# Shaping a nanobody to the helical face of a DUF6262 protein

The surface this nanobody covered was almost entirely helical. It belonged to a DUF6262 family protein from Streptomyces, and it mixed small and greasy side chains with a histidine and several acidic residues.

Target sequence, possibly one domain of the protein: MSTRAGRRGPGGSGSDPARNRHEYTRAKAIQALHEIDAAGMAVTFDAVARAADVSRSWLYTQPDLRAEIERLQAEQQRASADPVPALQQAL

Starting nanobody: DVQLVESGGGVVQPGGSLRLSCVASGYPVSSLWMGWYRQAPGKEREKVAHIRPDGSTYYADSAKGRFTISRDESKNTVYLQMNSLRPEDTAAYYCRASPPSSIPYYWGQGTLVTVSS

This is the structural model for those sequences.
């Protein structure tokens, strides 16, 4: 995956205040995701939304945030990368 | 892109110590959200320790008082010093990182730690 996600920020001359609030809101959500994860808490849509002071609906409109939250939830729910004893859902 | 390479795993007796290393490339470790995770056989992957860009740390209850996360900016490396090891610490250990402007997390391939008599 490319690290070129560090784009030339969308900020620029002539920006309107609504665009600036949107960028700030996204930055809060990304920070909240990192903080929740760094604190050892479960990564959920509710936790991120609450910490960033946004709605879950807003998070769903952010494709990259939505995908990452879903991916982290799935990793937390399932062992995936390392071999375990050859048992599927034995329980 | 951030690349992570773990090392330092091995077999050790209970009560022993190991130091894991995670060498990062593509981004300075002082700017990364970095952590150590582990996955024991039959269990979910769990967070062990984390270091924030500002240097503050977090430890899971199972690691507190026994494990220390640190970094060496000159070698672009994060360490996990594991002391007083127990059989339940047996797991594959993974380094994970995210730059502050990036949402996708990057994972190393892991290093195996076995604690057994």
């Amino acid at each position: 995956m490319s690290t070129r996600a560090g784009r030339r920020g969308p900020g620029g001359s002539g920006s309107d205040p609504a665009r600036n609030r949107h960028e700030y809101t996204r930055a809060k959500a990304i920070q909240a995701l990192h903080e929740i994860d760094a604190a050892g808490m479960a990564v959920t849509f509710d936790a991120v939304a609450r910490a960033a002071d946004v709605s879950r609906s807003w998070l769903y409109t952010q494709p990259d945030l939505r995908a990452e939250i879903e991916r982290l939830q799935a990793e937390q729910q399932r062992a995936s990368a390392d071999p375990v004893p050859a048992l599927q859902q034995a329980l | 892109d951030v690349q992570l390479v773990e090392s330092g795993g091995g077999v050790v007796q209970p009560g022993g110590s190991l130091r894991l290393s995670c060498v990062a490339s593509g981004y300075p470790v002082s700017s990364l959200w970095m952590g150590w995770y582990r996955q024991a056989p039959g269990k979910e992957r769990e967070k062990v320790a984390h270091i924030r860009p500002d240097g503050s740390t977090y430890y899971a209850d199972s690691a507190k008082g026994r494990f220390t996360i640190s970094r060496d900016e000159s070698k672009n490396t994060v360490y996990l010093q594991m002391n007083s090891l127990r059989p339940e610490d047996t797991a594959a250990y993974y380094c994970r990182a995210s730059p502050p402007s990036s949402i996708p997390y990057y994972w190393g391939q892991g290093t195996l730690v076995t604690v057994s008599s």

Every structure and outcome here reflects a computer prediction, with nothing measured in a lab. Numbering runs sequentially along each chain and does not follow an antibody scheme.

On the target, the starting footprint ran along a helix from I30 to A39, took in the loop residue G40, and reached a second helical stretch at D64, L65 and E68. A script chose the changes and applied them at each step to the baseline, the best design up to that point. Changed residues are always the binder's.

## Step 1: I103→V/Y106→N

In CDR3, I103 rested against the target's I30, D64, L65 and E68, while Y106 had no lasting contact. The pair appeared unfavorable to predicted binding, and the baseline stayed.

The variant could not be placed on the target with confidence. Valine may have been too short for the patch, though losing Y106 could also have unsettled the loop.

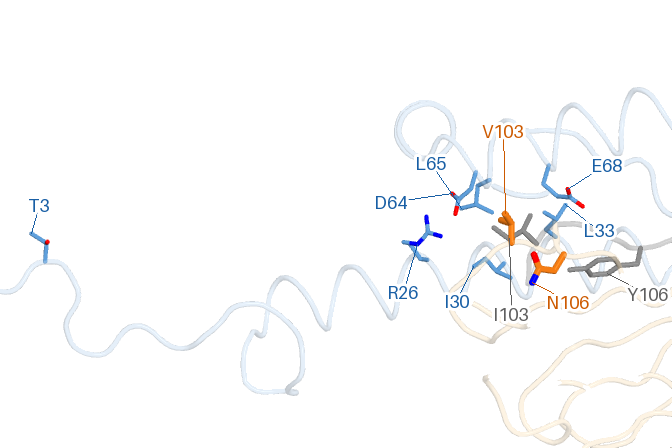
I103→V/Y106→N near the target's I30, L33, D64, L65 and E68, with old side chains in gray, new ones in orange and target residues in blue. Each close-up shows one of several predicted models, with close polar atoms joined by dashes; the text goes by what most predictions agree on, which may be fewer bonds.

## Step 2: W33→F/S101→T

W33 in CDR1 lay across the target's Q31, H34, E35 and A38, and S101 in CDR3 had no regular partner. The modelled hold tightened, making this the new baseline.

F33 kept H34, E35 and A38, and T101 reached the target's A27. The binder's S98 and P99 also engaged H34, by packing and a backbone hydrogen bond respectively. A smaller ring may have let CDR3 settle closer, but either change could have been responsible.

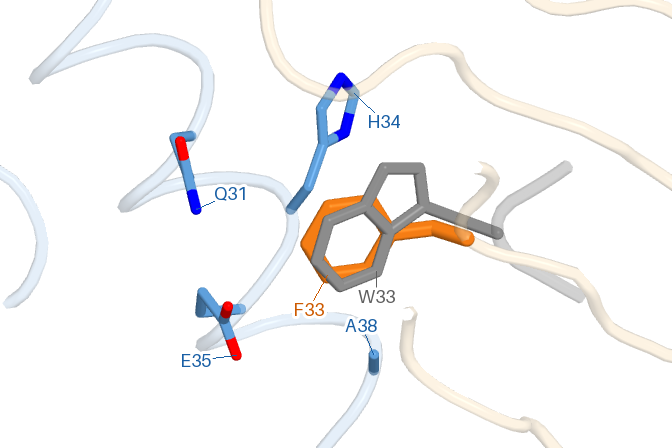
W33→F beside the target's Q31, H34, E35 and A38.

## Step 3: F33→L

F33 covered the target's H34, E35 and A38. With leucine there, predicted affinity declined sharply, and phenylalanine stayed.

No reliable binding arrangement emerged. Leucine is hydrophobic too, so this stretch of helix probably needed the broad, flat face of a ring.

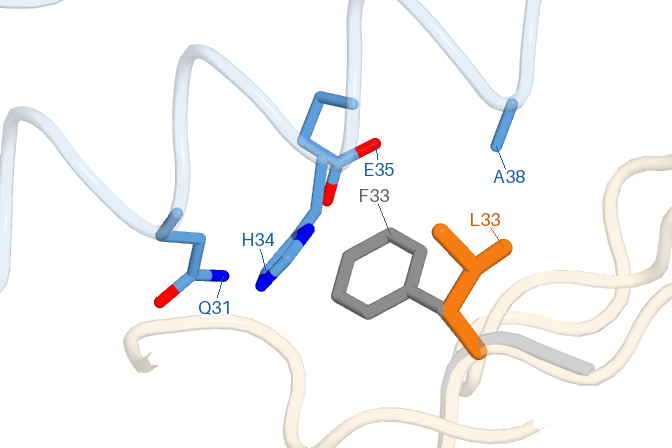
F33→L laid onto the earlier design's pose, by the target's Q31, H34, E35 and A38.

## Step 4: Y58→L/S98→Y

Y58 in CDR2 leaned on the target's A39 and G40, and S98 in CDR3 sat against H34. These changes seemed to work against binding in the prediction and were dropped.

The complex became uncertain. Tyrosine may have crowded H34, or leucine may have covered the end of the helix poorly.

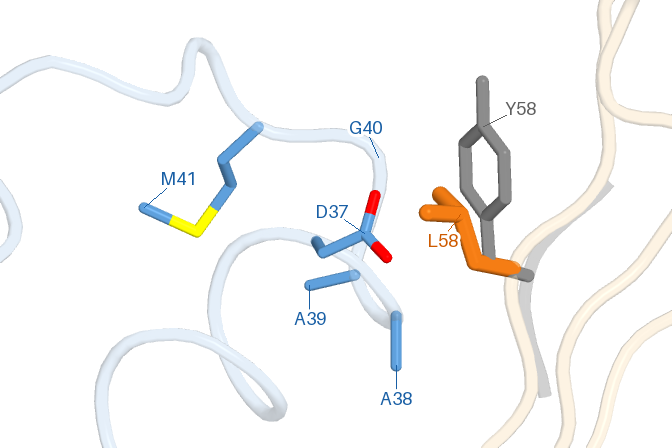
Y58→L laid onto the earlier design's pose, near the target's A38, A39 and G40.

## Step 5: Y58→R/S98→I

The same positions changed again, Y58 by the target's A39 and G40 and S98 by H34. The computed grip was much looser, so the baseline stood.

Again the binder had no dependable placement. Both this pair and the previous one put more bulk at 98, which suggested limited room, but both also removed Y58.

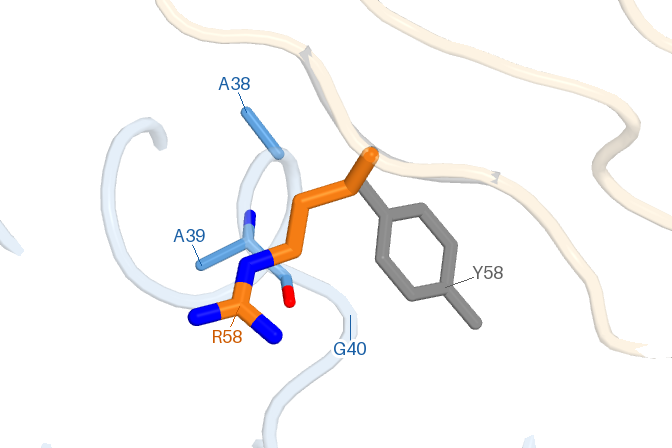
Y58→R laid onto the earlier design's pose, near the target's A38, A39 and G40.

## Step 6: I103→L

In this baseline, I103 touched the target's I30, D64 and L65. Predicted affinity improved with leucine, which was carried forward.

L103 kept those partners and added E68. The binder's R96 also lost a close approach to the target's like-charged R71, picked up in step 2. Leucine branches farther from the backbone than isoleucine, which likely fitted the space between the helices better.

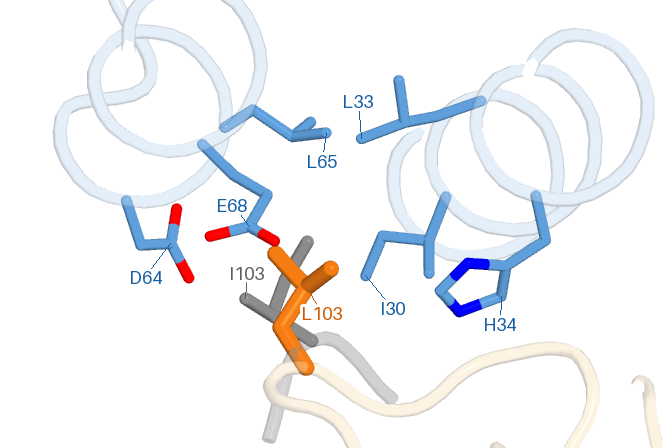
I103→L among the target's I30, L33, H34, D64, L65 and E68.

## Step 7: L103→N

L103 nestled among the target's I30, D64, L65 and E68. Asparagine looked strongly unfavorable to modelled binding and was discarded.

The prediction no longer settled on a pose. Asparagine has roughly leucine's shape but is polar, so the hydrophobic contact with I30 and L65 was probably what mattered.

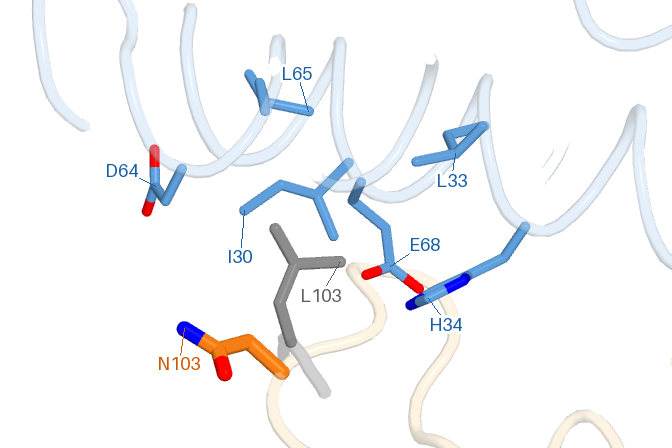
L103→N laid onto the earlier design's pose, among the target's I30, D64, L65 and E68.

## Step 8: Y58→R

This time Y58, still against the target's A39 and G40, changed alone. The predicted hold was neither tighter nor looser, and tyrosine remained.

R58 touched A39 and hydrogen-bonded to its backbone, perhaps making up for the lost ring. That cast suspicion on S98→I in step 5, although the baseline had changed since then.

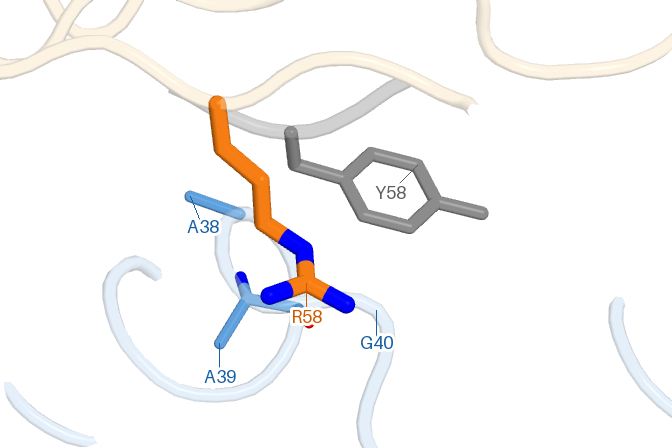
Y58→R next to the target's A38, A39 and G40.

## Step 9: S98→A

S98 was both pressed against the target's H34 and hydrogen-bonded to it. For the alanine variant, computed affinity improved, and it became the baseline.

A98 kept the packing without the hydrogen bond, and the binder's H50 gained contact with the target's D37. A hydroxyl costs energy to pull out of water, and a plain methyl may have suited this snug spot better.

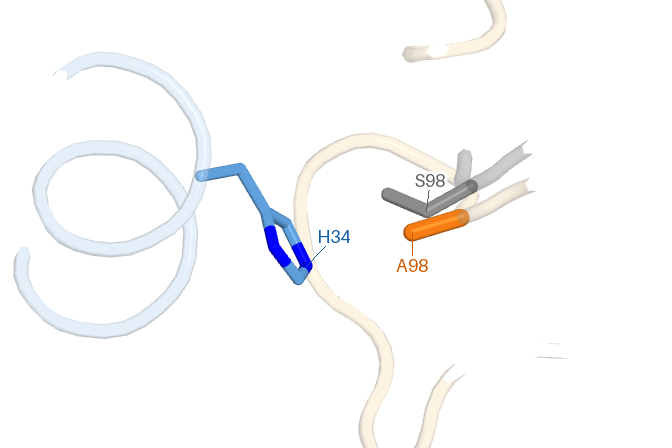
S98→A against the target's H34.

## Step 10: L103→F

L103 still bridged the target's I30, D64, L65 and E68. Phenylalanine appeared to hurt predicted binding, so leucine was retained.

The ring kept those neighbors and reached L33 as well. Elsewhere, the binder's E44 lost the target's R78, H50 lost D37, and Y105 lost its hydrogen bond to H34. The extra bulk probably gained local contact by nudging the rest of the binder out of place.

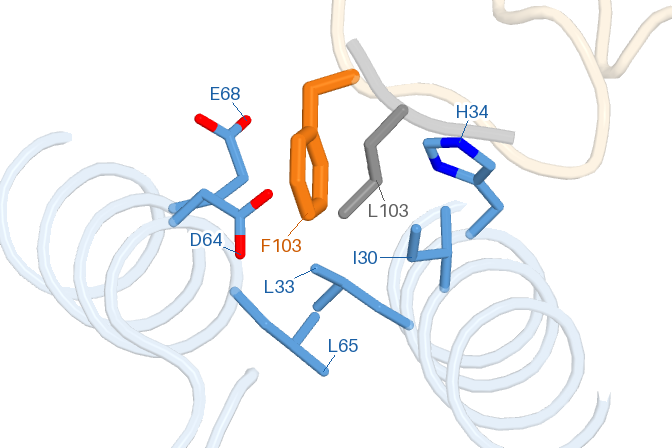
L103→F among the target's I30, L33, H34, D64, L65 and E68.

## Step 11: R52→T/P99→R

R52 in CDR2 formed a salt bridge with the target's E35 and touched A38, while P99's backbone hydrogen-bonded to H34. The modelled grip grew tighter, and both changes were kept.

T52 only grazed A38, and R99 preserved the backbone bond. The binder's Y58 traded G40 for A38, F33 lost A38, and H50 lost D37. The salt bridge was evidently dispensable here, but these contacts did not explain the gain.

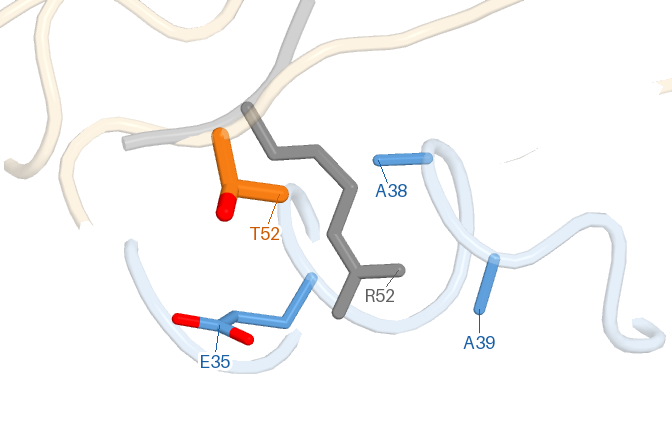
R52→T near the target's E35, A38 and A39.

## Step 12: R96→Y/Y105→T

Both positions lay in CDR3. R96 paired with the target's acidic D37, while Y105 hydrogen-bonded to H34 and D37 and lay against H34 and L72. Predicted affinity declined, leaving the baseline in place.

Y96 merely brushed D37, and T105 had no consistent contact. Losing the charge pair, the aromatic cover over H34, or both would plausibly account for the drop.

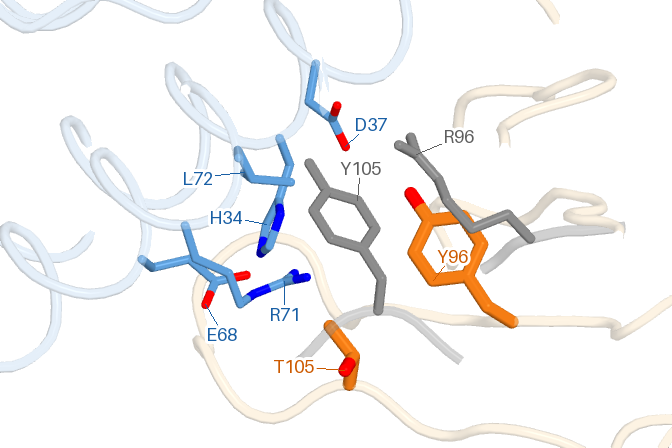
R96→Y/Y105→T near the target's H34, D37, E68, R71 and L72.

## Step 13: R99→K/P100→K

R99 hydrogen-bonded to the target's H34 through its backbone, and P100 made a backbone-to-backbone bond with Q31. The lysines seemed inconsequential for computed binding and were not adopted.

K99 kept the H34 bond, as proline and arginine had, which made sense for a main-chain interaction. K100 lost the Q31 bond and only skimmed I30, Q31 and H34, at no evident net cost.

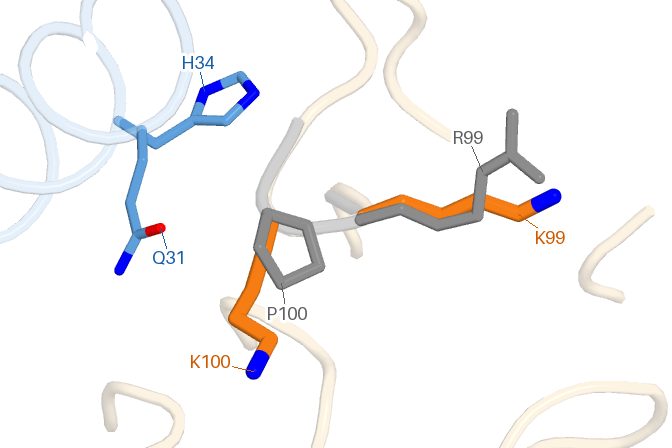
R99→K/P100→K near the target's Q31 and H34.

## Step 14: D54→S/P104→I

Neither D54 in CDR2 nor P104 in CDR3 had a persistent target contact. The predicted hold became tighter, and the pair entered the baseline.

The new residues also stayed clear of the target. However, the binder's P100 now packed against Q31, Y105 hydrogen-bonded to E68 and no longer to H34, and R96 again came near R71. Removing proline may have relaxed CDR3, or removing a negative charge may have helped near an acidic surface. The contacts left the cause open.

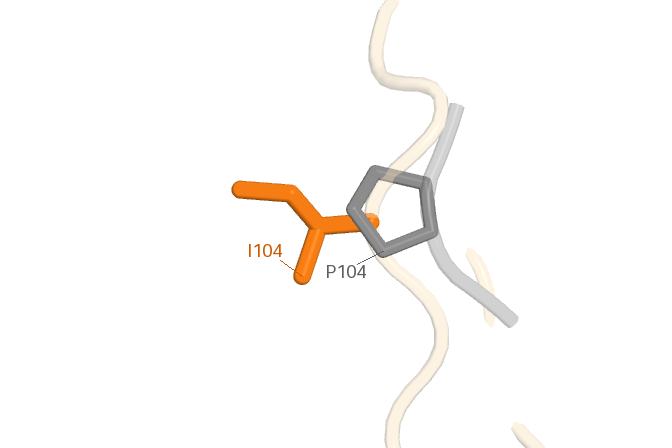
P104→I, with no target residue close enough to be drawn.

## Step 15: A98→Y/S102→I

A98 sat against the target's H34, and the backbone of S102 hydrogen-bonded to the same histidine. Modelled affinity fell steeply, and the pair was rejected.

Both contacts survived and Y98 added a hydrogen bond to D37, but the binder shifted on the target. This fitted the idea of little room at 98, although I102 may have contributed.

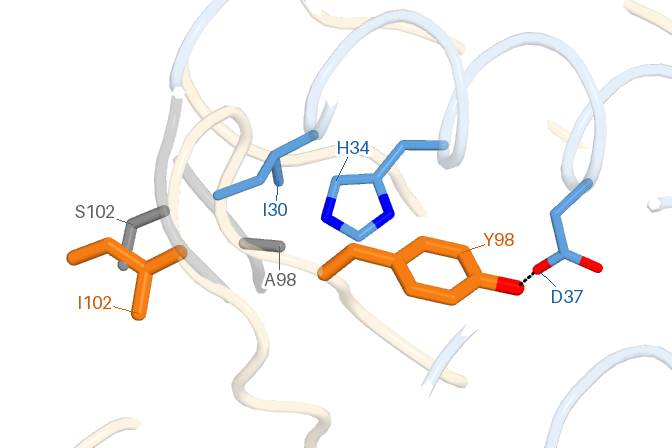
A98→Y/S102→I near the target's I30, H34 and D37.

## Step 16: A98→P

Here A98, whose contact was the target's H34, changed by itself. Proline looked unfavorable to predicted binding, so alanine stayed.

P98 still touched H34, and the binder's Y58 regained G40, so the contacts offered no explanation. Proline's ring may have strained the loop or taken up too much space.

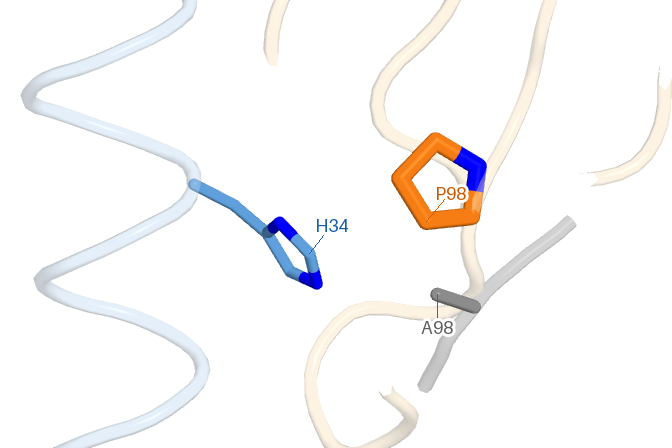
A98→P against the target's H34.

## Step 17: Y58→F/S102→P

Y58 now rested on the target's A38 and A39, and S102 made its backbone bond to H34. The computed hold loosened greatly, and neither change was kept.

No convincing pose was found. Proline lacks a backbone NH and restricts the chain, so it may have disrupted the loop beside H34. Y58→F removed only a hydroxyl, but its share could not be separated.

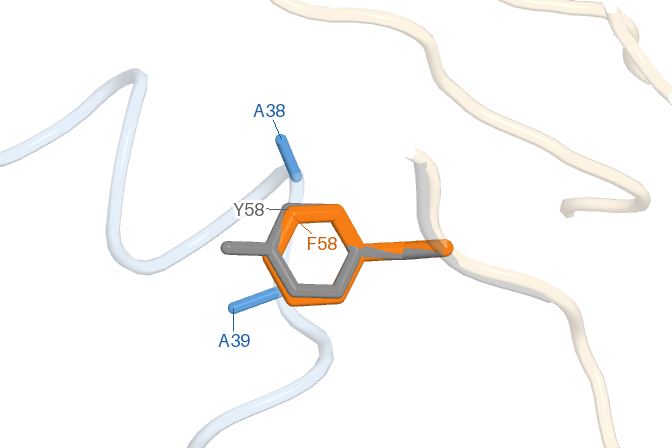
Y58→F laid onto the earlier design's pose, by the target's A38 and A39.

## Step 18: T101→D

T101 touched the target's A27. With aspartate, predicted affinity held steady, and the baseline kept threonine.

D101 made the same contact. This position at the edge of the footprint probably left enough access to water to accommodate a charge.

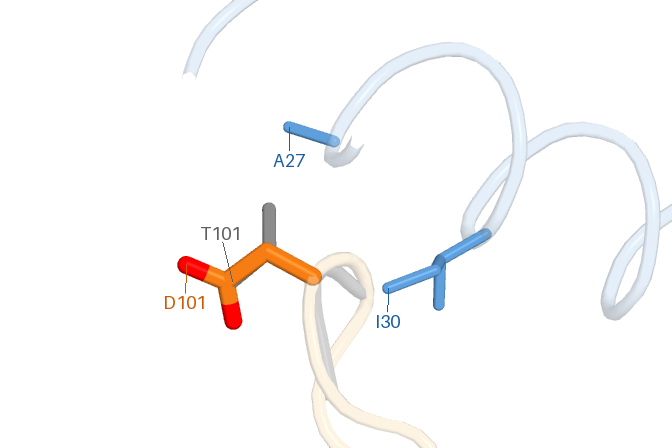
T101→D near the target's A27 and I30.

## Step 19: F33→Q/L103→Y

F33 lay over the target's Q31, H34 and E35, and L103 sat among I30, D64, L65 and E68. Together, the changes appeared highly unfavorable to modelled binding and were set aside.

The binder's position became unreliable. Either change could have done it, since losing the ring at 33 and adding one at 103 had each fared poorly alone.

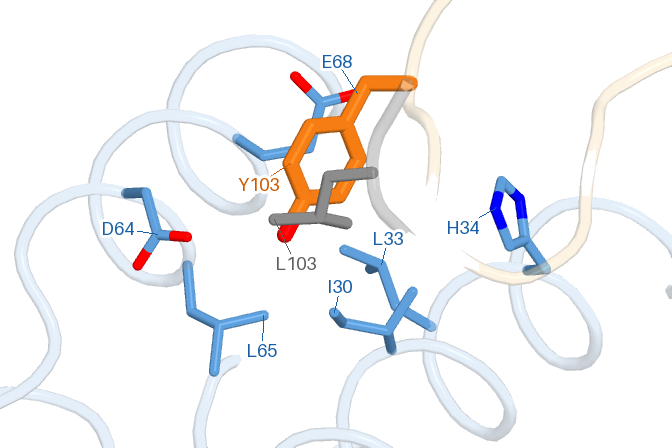
L103→Y laid onto the earlier design's pose, among the target's I30, D64, L65 and E68.

## What this target wants

The best design was the baseline from step 14, carrying W33→F/R52→T/D54→S/S98→A/P99→R/S101→T/I103→L/P104→I. Its interface was predicted with confidence, and it was expected to bind far better than the start.

Final nanobody: DVQLVESGGGVVQPGGSLRLSCVASGYPVSSLFMGWYRQAPGKEREKVAHITPSGSTYYADSAKGRFTISRDESKNTVYLQMNSLRPEDTAAYYCRAARPTSLIYYWGQGTLVTVSS

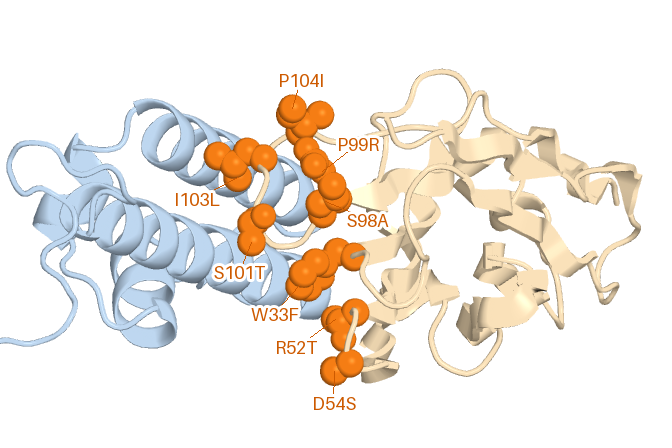
The whole final complex, with the target in pale blue, the binder in pale orange and side chains that differ from the start as orange spheres.

The predictions favored a binder built around the target's H34. The binder's F33, A98 and Y105 surrounded that histidine, while the backbone at 99 and 102 hydrogen-bonded to it. Position 33 appeared to need an aromatic ring, and 98 a very small side chain, with alanine preferred. At 103, leucine best suited the patch formed by the target's I30, D64, L65 and E68, where polar asparagine and bulkier phenylalanine both fell short.

The target's D37 formed salt bridges with the binder's K47 and R96, and its R78 paired with the binder's E44. The predictions supported keeping R96 and Y105, though these were only replaced together, and K47 and E44 were never varied. There was more freedom at binder positions 58, which accepted arginine, and 99 to 101, which accepted charged residues. The salt bridge to the target's E35 was not required.

The predictions argued against losing the ring at 33, adding polarity or a ring at 103, and putting proline at 98. Larger residues at 98 and replacements for S102 also looked risky, though that evidence came from paired changes. Throughout, a close fit around H34 and between the helices seemed to matter more than an added contact.